A binder at this site had to cover a chemically mixed surface, where helices and loops set nonpolar side chains among histidines, charges and backbone groups that are costly to bury without a partner. The target was a bacterial PIN domain-containing protein, and the binder a nanobody. All structures and verdicts on binding here came from calculation, not from experiment.

Target sequence: MEFLVDSSVWVALFLDFDTQHEKAARAISHINGPIFTPYCVIVEVATVLAYKHSKAQADAFLGYLSENRDIALIENVIEEEIMFYRSITKNVSFTDSSLIFLAKKLDARLITFDLELARIAKSM

Starting nanobody: EVQLVESGGGQVETGGSLRLSCQASGSVTRFYNSAWFRQRPGKEREFVATILGGGGFTTYGSSVKGRFTISRDNAKSTVYLQMNSLKPEDTAVYYCYANIDGSQSWGQGTQVTVSS

Predicted structure:
Amino acid sequence: MEFLVDSSVWVALFLDFDTQHEKAARAISHINGPIFTPYCVIVEVATVLAYKHSKAQADAFLGYLSENRDIALIENVIEEEIMFYRSITKNVSFTDSSLIFLAKKLDARLITFDLELARIAKSM
Amino acid sequence: EVQLVESGGGQVETGGSLRLSCQASGSVTRFYNSAWFRQRPGKEREFVATILGGGGFTTYGSSVKGRFTISRDNAKSTVYLQMNSLKPEDTAVYYCYANIDGSQSWGQGTQVTVSS
């Protein structure tokens, strides 16, 4: 089973004062396969950690990704992601739309705190 | 088949220390994530600590941060929980959890009792 983890889950995991921290730690600890991590997630998480905490915490996240053999760093497929976003009528962010698309394309389980996003990713 | 066996539980006074061990039996090719959970009397099972991937990232529940340390020895297929400055509120059954060779495994639990 392959997985794709939403940016908000990564952020909560790397911010131990976040109200969702323990929920994120539990969710991530139960992952039992490779985690696909697209560039859009990397950008969002590293940027948020730098603003909400410090550059050092963003460095810790990036180091974890580059050093962990369970992480599969992947490229976004920009043209396909644009076409997918334009094809849906739901009011979602481009990043959320890209995650839904990639989860389906890669046959990966999307890990997110957003129940609606998770439901959409399963049902497509 | 991989089994997880916890050890190191027992009785200890407030302020004391214990080290829990969780050893995987059988042929183990790869750990992904390992964690400790606990179930306090009358409570749901709760997160204590996790060590992710090959051991590059650790994090803790807020109630144990600064007192507990998770570690792993991959050569021995063993996960540890060092528990310092123990409090009566830490009294619980402690469960080891690990993702081993793509499967989720739980130990049977070990009792920790912290007396006043």

Residues were numbered sequentially along each chain, not by an antibody scheme. Each variant was built on, and compared with, the best design so far, called the incumbent.

The first variant combined R30Y in CDR1 with S103R and Q104E in CDR3. Binder R30 had formed a salt bridge with target D70, S103 had no stable contact, and Q104 had hydrogen-bonded to the backbone of target H30 and lain against target N32. The set was predicted to strengthen binding and became the incumbent. The new tyrosine lay against target R69 and D70 and hydrogen-bonded to the latter. Binder E104 and Y97 hydrogen-bonded to target H30, while R103 found no lasting partner. The gain could not be assigned to one substitution.

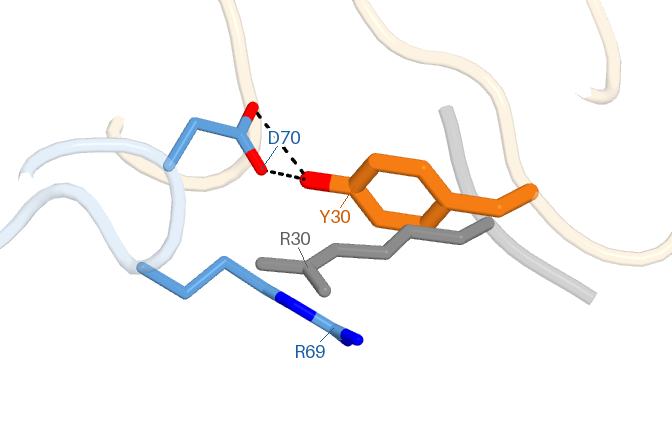
R30Y beside target R69 and D70, with the old side chain gray, the new one orange and target residues blue. In every panel, a dashed line is a polar contact in that particular model; only those that persist from model to model count as bonds in the text.

Y97R replaced a CDR3 ring that rested on target H30 and hydrogen-bonded to it. The substitution was predicted to be severely damaging. No reliable pose emerged, perhaps because a flexible cation was a poor replacement for a ring against histidine.

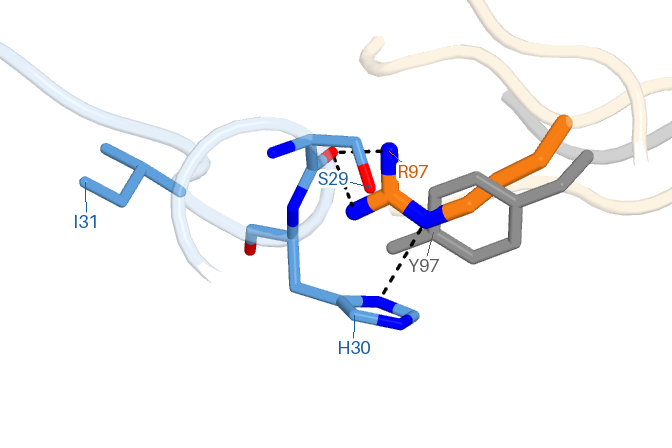
Y97R with target S29, H30 and I31.

Y32L and Y97W were tried together, changing the CDR1 tyrosine that covered target N32, G33 and D70 and the CDR3 tyrosine on target H30. Predicted binding weakened sharply. The complex could not be modelled with confidence, and either substitution might have been responsible.

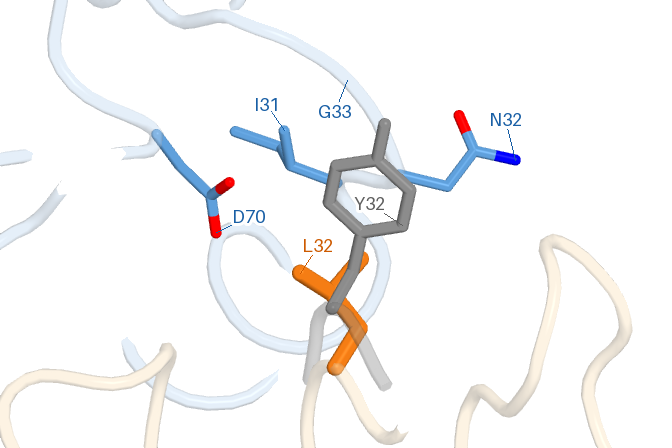
Y32L with target I31, N32, G33 and D70.

In CDR3, N99K altered an asparagine that hydrogen-bonded to the backbone of target H30 and touched target N32. This was predicted to be highly damaging. No dependable pose was found, suggesting that a long, charged chain did not fit so near the target backbone.

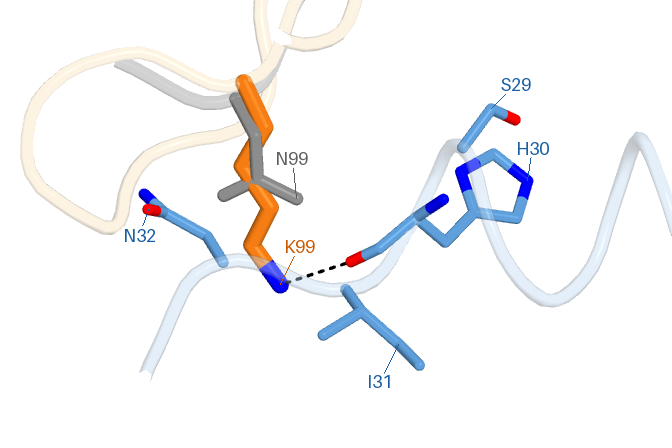
N99K with target S29, H30, I31 and N32.

N99A removed the same amide and its hydrogen bond. The substitution was predicted to be advantageous and was carried forward. Alanine still touched target N32, and binder Y97 now hydrogen-bonded to the backbone of target H30. A small residue may have made room for the tyrosine to satisfy that backbone instead.

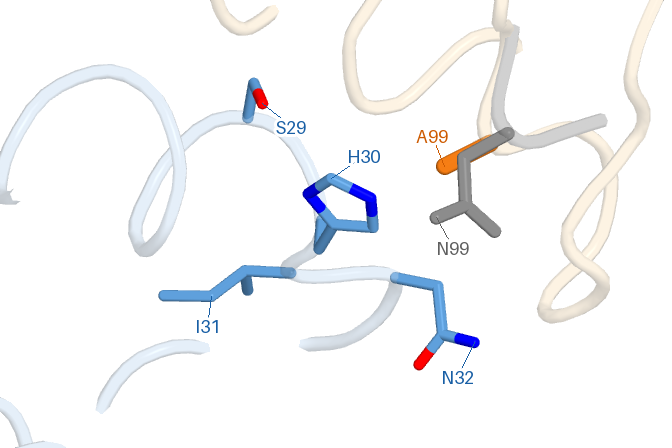
N99A with target S29, H30, I31 and N32.

The next variant paired Y32K, at the ring over target N32, G33 and D70, with L52V, at a CDR2 leucine lying against target I28 and Y64. The pair was predicted to weaken binding greatly. Without a credible pose, the effect of the added charge could not be separated from that of the shortened side chain.

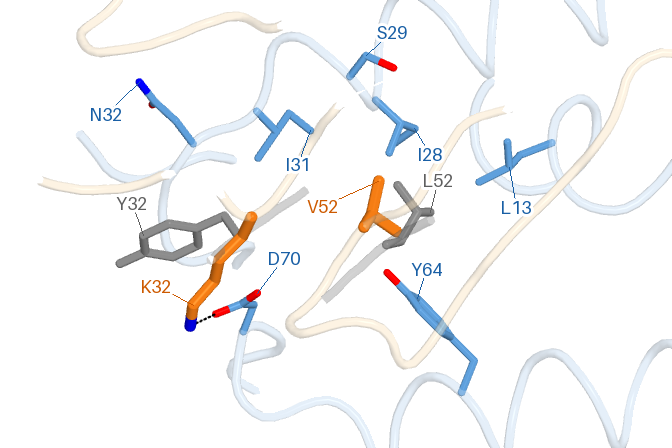
Y32K and L52V with target L13, I28, S29, I31, N32, Y64 and D70.

G53S and A99L enlarged two small residues, a CDR2 glycine that only grazed target N68 and D70 and the alanine against target N32. Together they were predicted to be very damaging. The serine hydrogen-bonded to target D70 and, through backbone, to N68. The leucine reached target H30, I31 and N32, and binder Y30 gained a hydrogen bond to target R69. However, binder Y97 lost its bond to the target H30 backbone. Crowding at position 99 was plausible, although the serine could not be excluded as a cause.

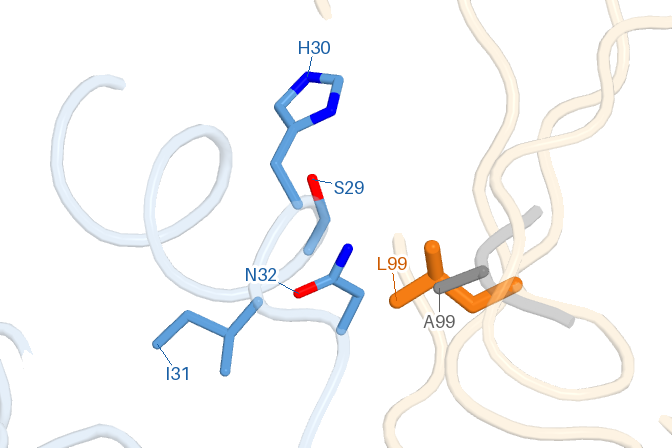
A99L with target S29, H30, I31 and N32.

L52M exchanged the branched side chain on target I28 and Y64 for an unbranched one. A large loss of predicted binding followed. Methionine met the same partners, while framework F47 lost contact with target E22. These modest differences did not explain so large an effect.

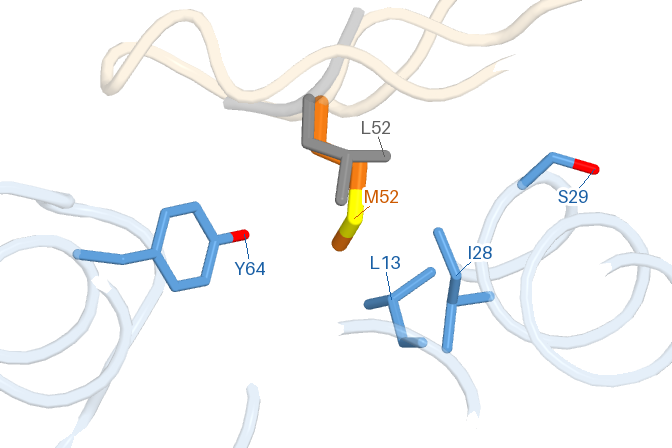
L52M with target L13, I28, S29 and Y64.

Y32Q put an amide in place of the ring covering target N32, G33 and D70. Binding was predicted to strengthen, and this variant became the incumbent. The glutamine stayed against target N32 and hydrogen-bonded both to its backbone and to target D70, while binder L52 gained contacts with target L13 and S29. A neutral donor and acceptor probably suited this polar surface better than a ring did.

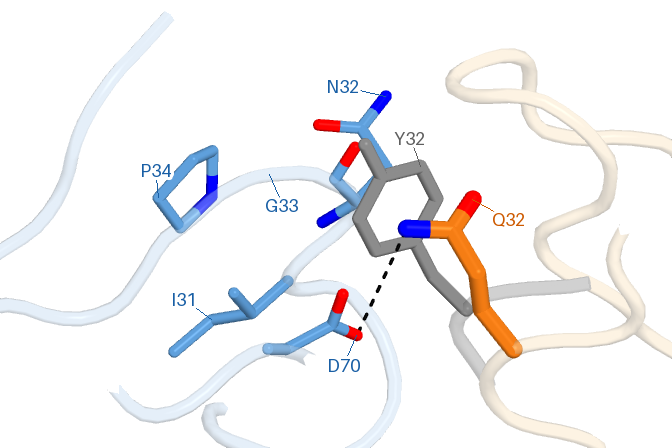
Y32Q with target I31, N32, G33, P34 and D70.

Y30L changed the tyrosine that lay along target R69 and D70 and hydrogen-bonded to the aspartate. It was predicted to be damaging. Leucine retained only the R69 contact, suggesting that a polar group able to reach D70 was useful here.

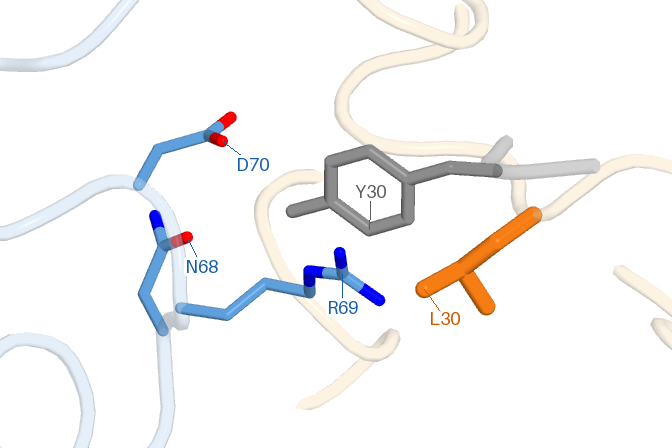
Y30L with target N68, R69 and D70.

L52W enlarged the leucine now seated among target L13, I28, S29 and Y64. The substitution was predicted to weaken binding substantially. Tryptophan kept target I28 and Y64 and reached W10 and I35. Binder F47 shifted from target E22 to R26, binder T59 shifted its packing from target H21 to A25, and binder Q32 lost its bond to target D70. The bulky ring appeared to displace the surrounding interface.

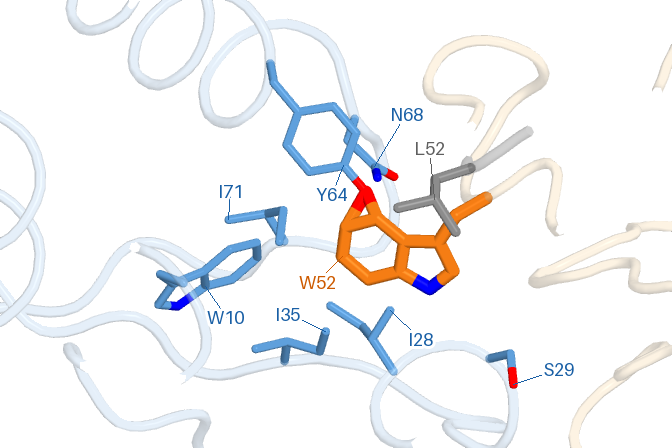
L52W with target W10, I28, S29, I35, Y64, N68 and I71.

With Y97V, the ring resting on target H30 gave way to a short, branched side chain. The change was predicted to be strongly damaging. Valine made no persistent contact, and although binder E104 engaged target H30, binder F37 lost it and binder L52 lost target L13 and S29. Valine was probably too short to support the histidine.

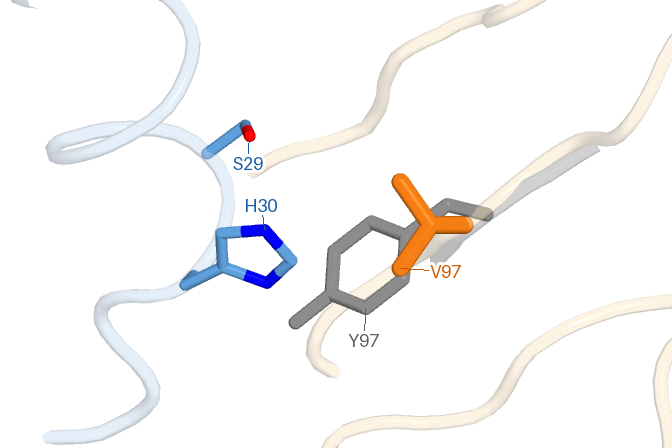
Y97V with target S29 and H30.

T59I removed a CDR2 hydroxyl from a residue that touched and hydrogen-bonded to target H21. Predicted binding fell steeply. Isoleucine contacted target L13, H21 and A25, but the wider nonpolar contact apparently did not repay the lost hydrogen bond.

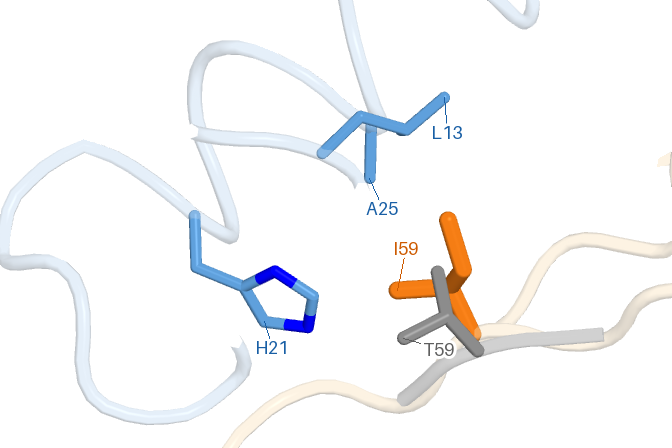
T59I with target L13, H21 and A25.

L52K introduced a charge at the leucine contacting target L13, I28, S29 and Y64. This was predicted to be severely damaging. No trustworthy pose resulted, consistent with the cost of burying a cation in a largely nonpolar patch.

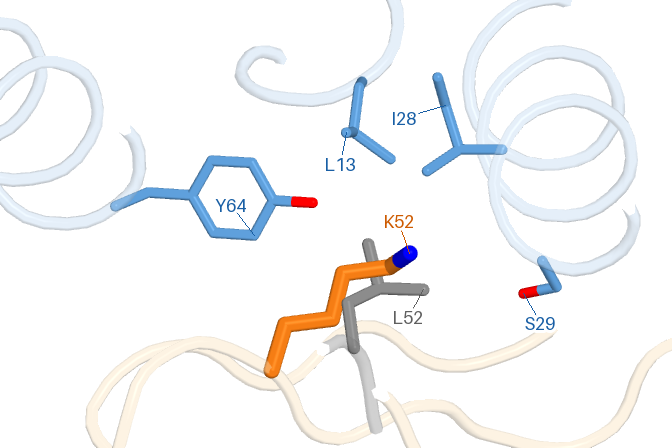
L52K with target L13, I28, S29 and Y64.

Y97H placed a smaller ring where tyrosine met target H30. It was predicted to be tolerated, with essentially no change, so the incumbent stood. Both the new histidine and binder E104 touched and hydrogen-bonded to target H30, while binder F37 lost that contact and binder L52 lost target S29. Given the arginine and valine results, a ring seemed to be what mattered.

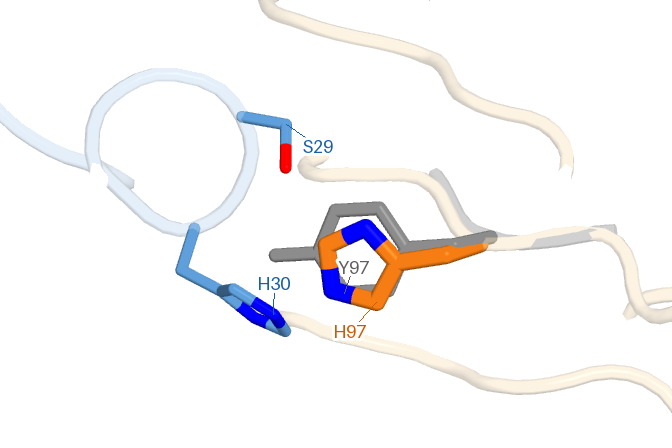
Y97H with target S29 and H30.

G54Q, at a CDR2 glycine with no stable contact, was combined with E104Q, at a glutamate that by now only brushed target H30 and N32. The pair was predicted to be advantageous and was retained. Binder Q54 lay against target R69, and the restored Q104 again touched target N32 and hydrogen-bonded to the target H30 backbone. An amide can donate a hydrogen bond to a backbone carbonyl where a carboxylate cannot, but neither substitution was tested alone.

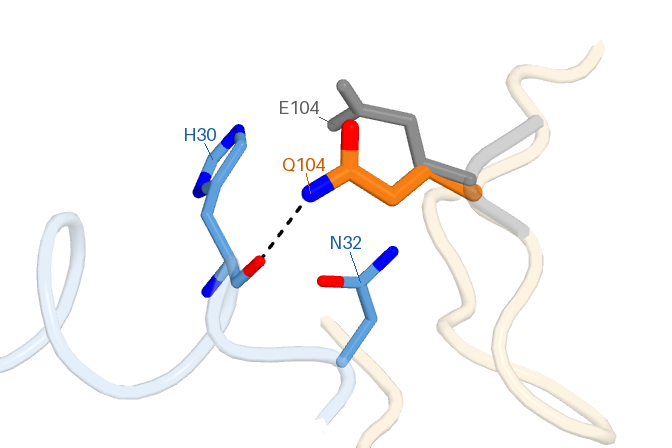
E104Q with target H30 and N32.

This last variant was the best overall, with a confidently modelled interface and far stronger predicted binding than the start. Its net substitutions were R30Y, Y32Q, G54Q, N99A and S103R.

Final nanobody: EVQLVESGGGQVETGGSLRLSCQASGSVTYFQNSAWFRQRPGKEREFVATILGQGGFTTYGSSVKGRFTISRDNAKSTVYLQMNSLKPEDTAVYYCYAAIDGRQSWGQGTQVTVSS

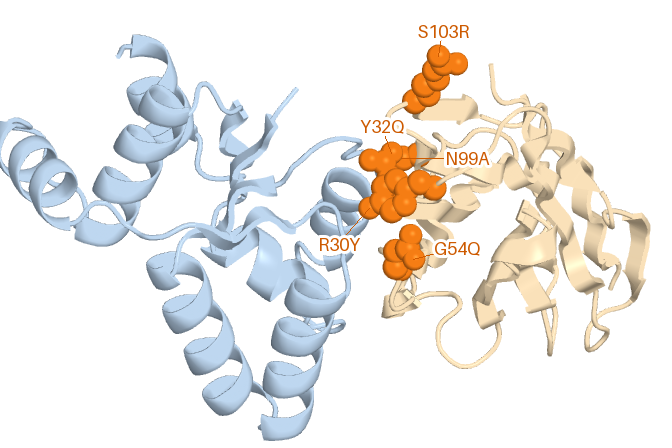
The final complex, with the target pale blue, the binder pale orange and side chains that differ from the start shown as orange spheres.

On the helical face, the predictions favored leucine at binder position 52, against target L13, I28 and S29, and a hydrogen-bonding threonine at 59, against target H21. Around target H30 and N32, they favored tyrosine or histidine at binder 97 and a small residue at 99. Toward target D70, they favored neutral polar groups, tyrosine at binder 30 and glutamine at 32. The glutamines at 54 and 104 were supported only as a pair. Binder N33, F37, F47, F57, Y60, S62, K65 and G102 also carried the interface but were never varied. The predictions argued against methionine, tryptophan or lysine at 52, arginine or valine at 97, lysine and possibly leucine at 99, and purely nonpolar replacements at 30 and 59, even when these touched more of the target.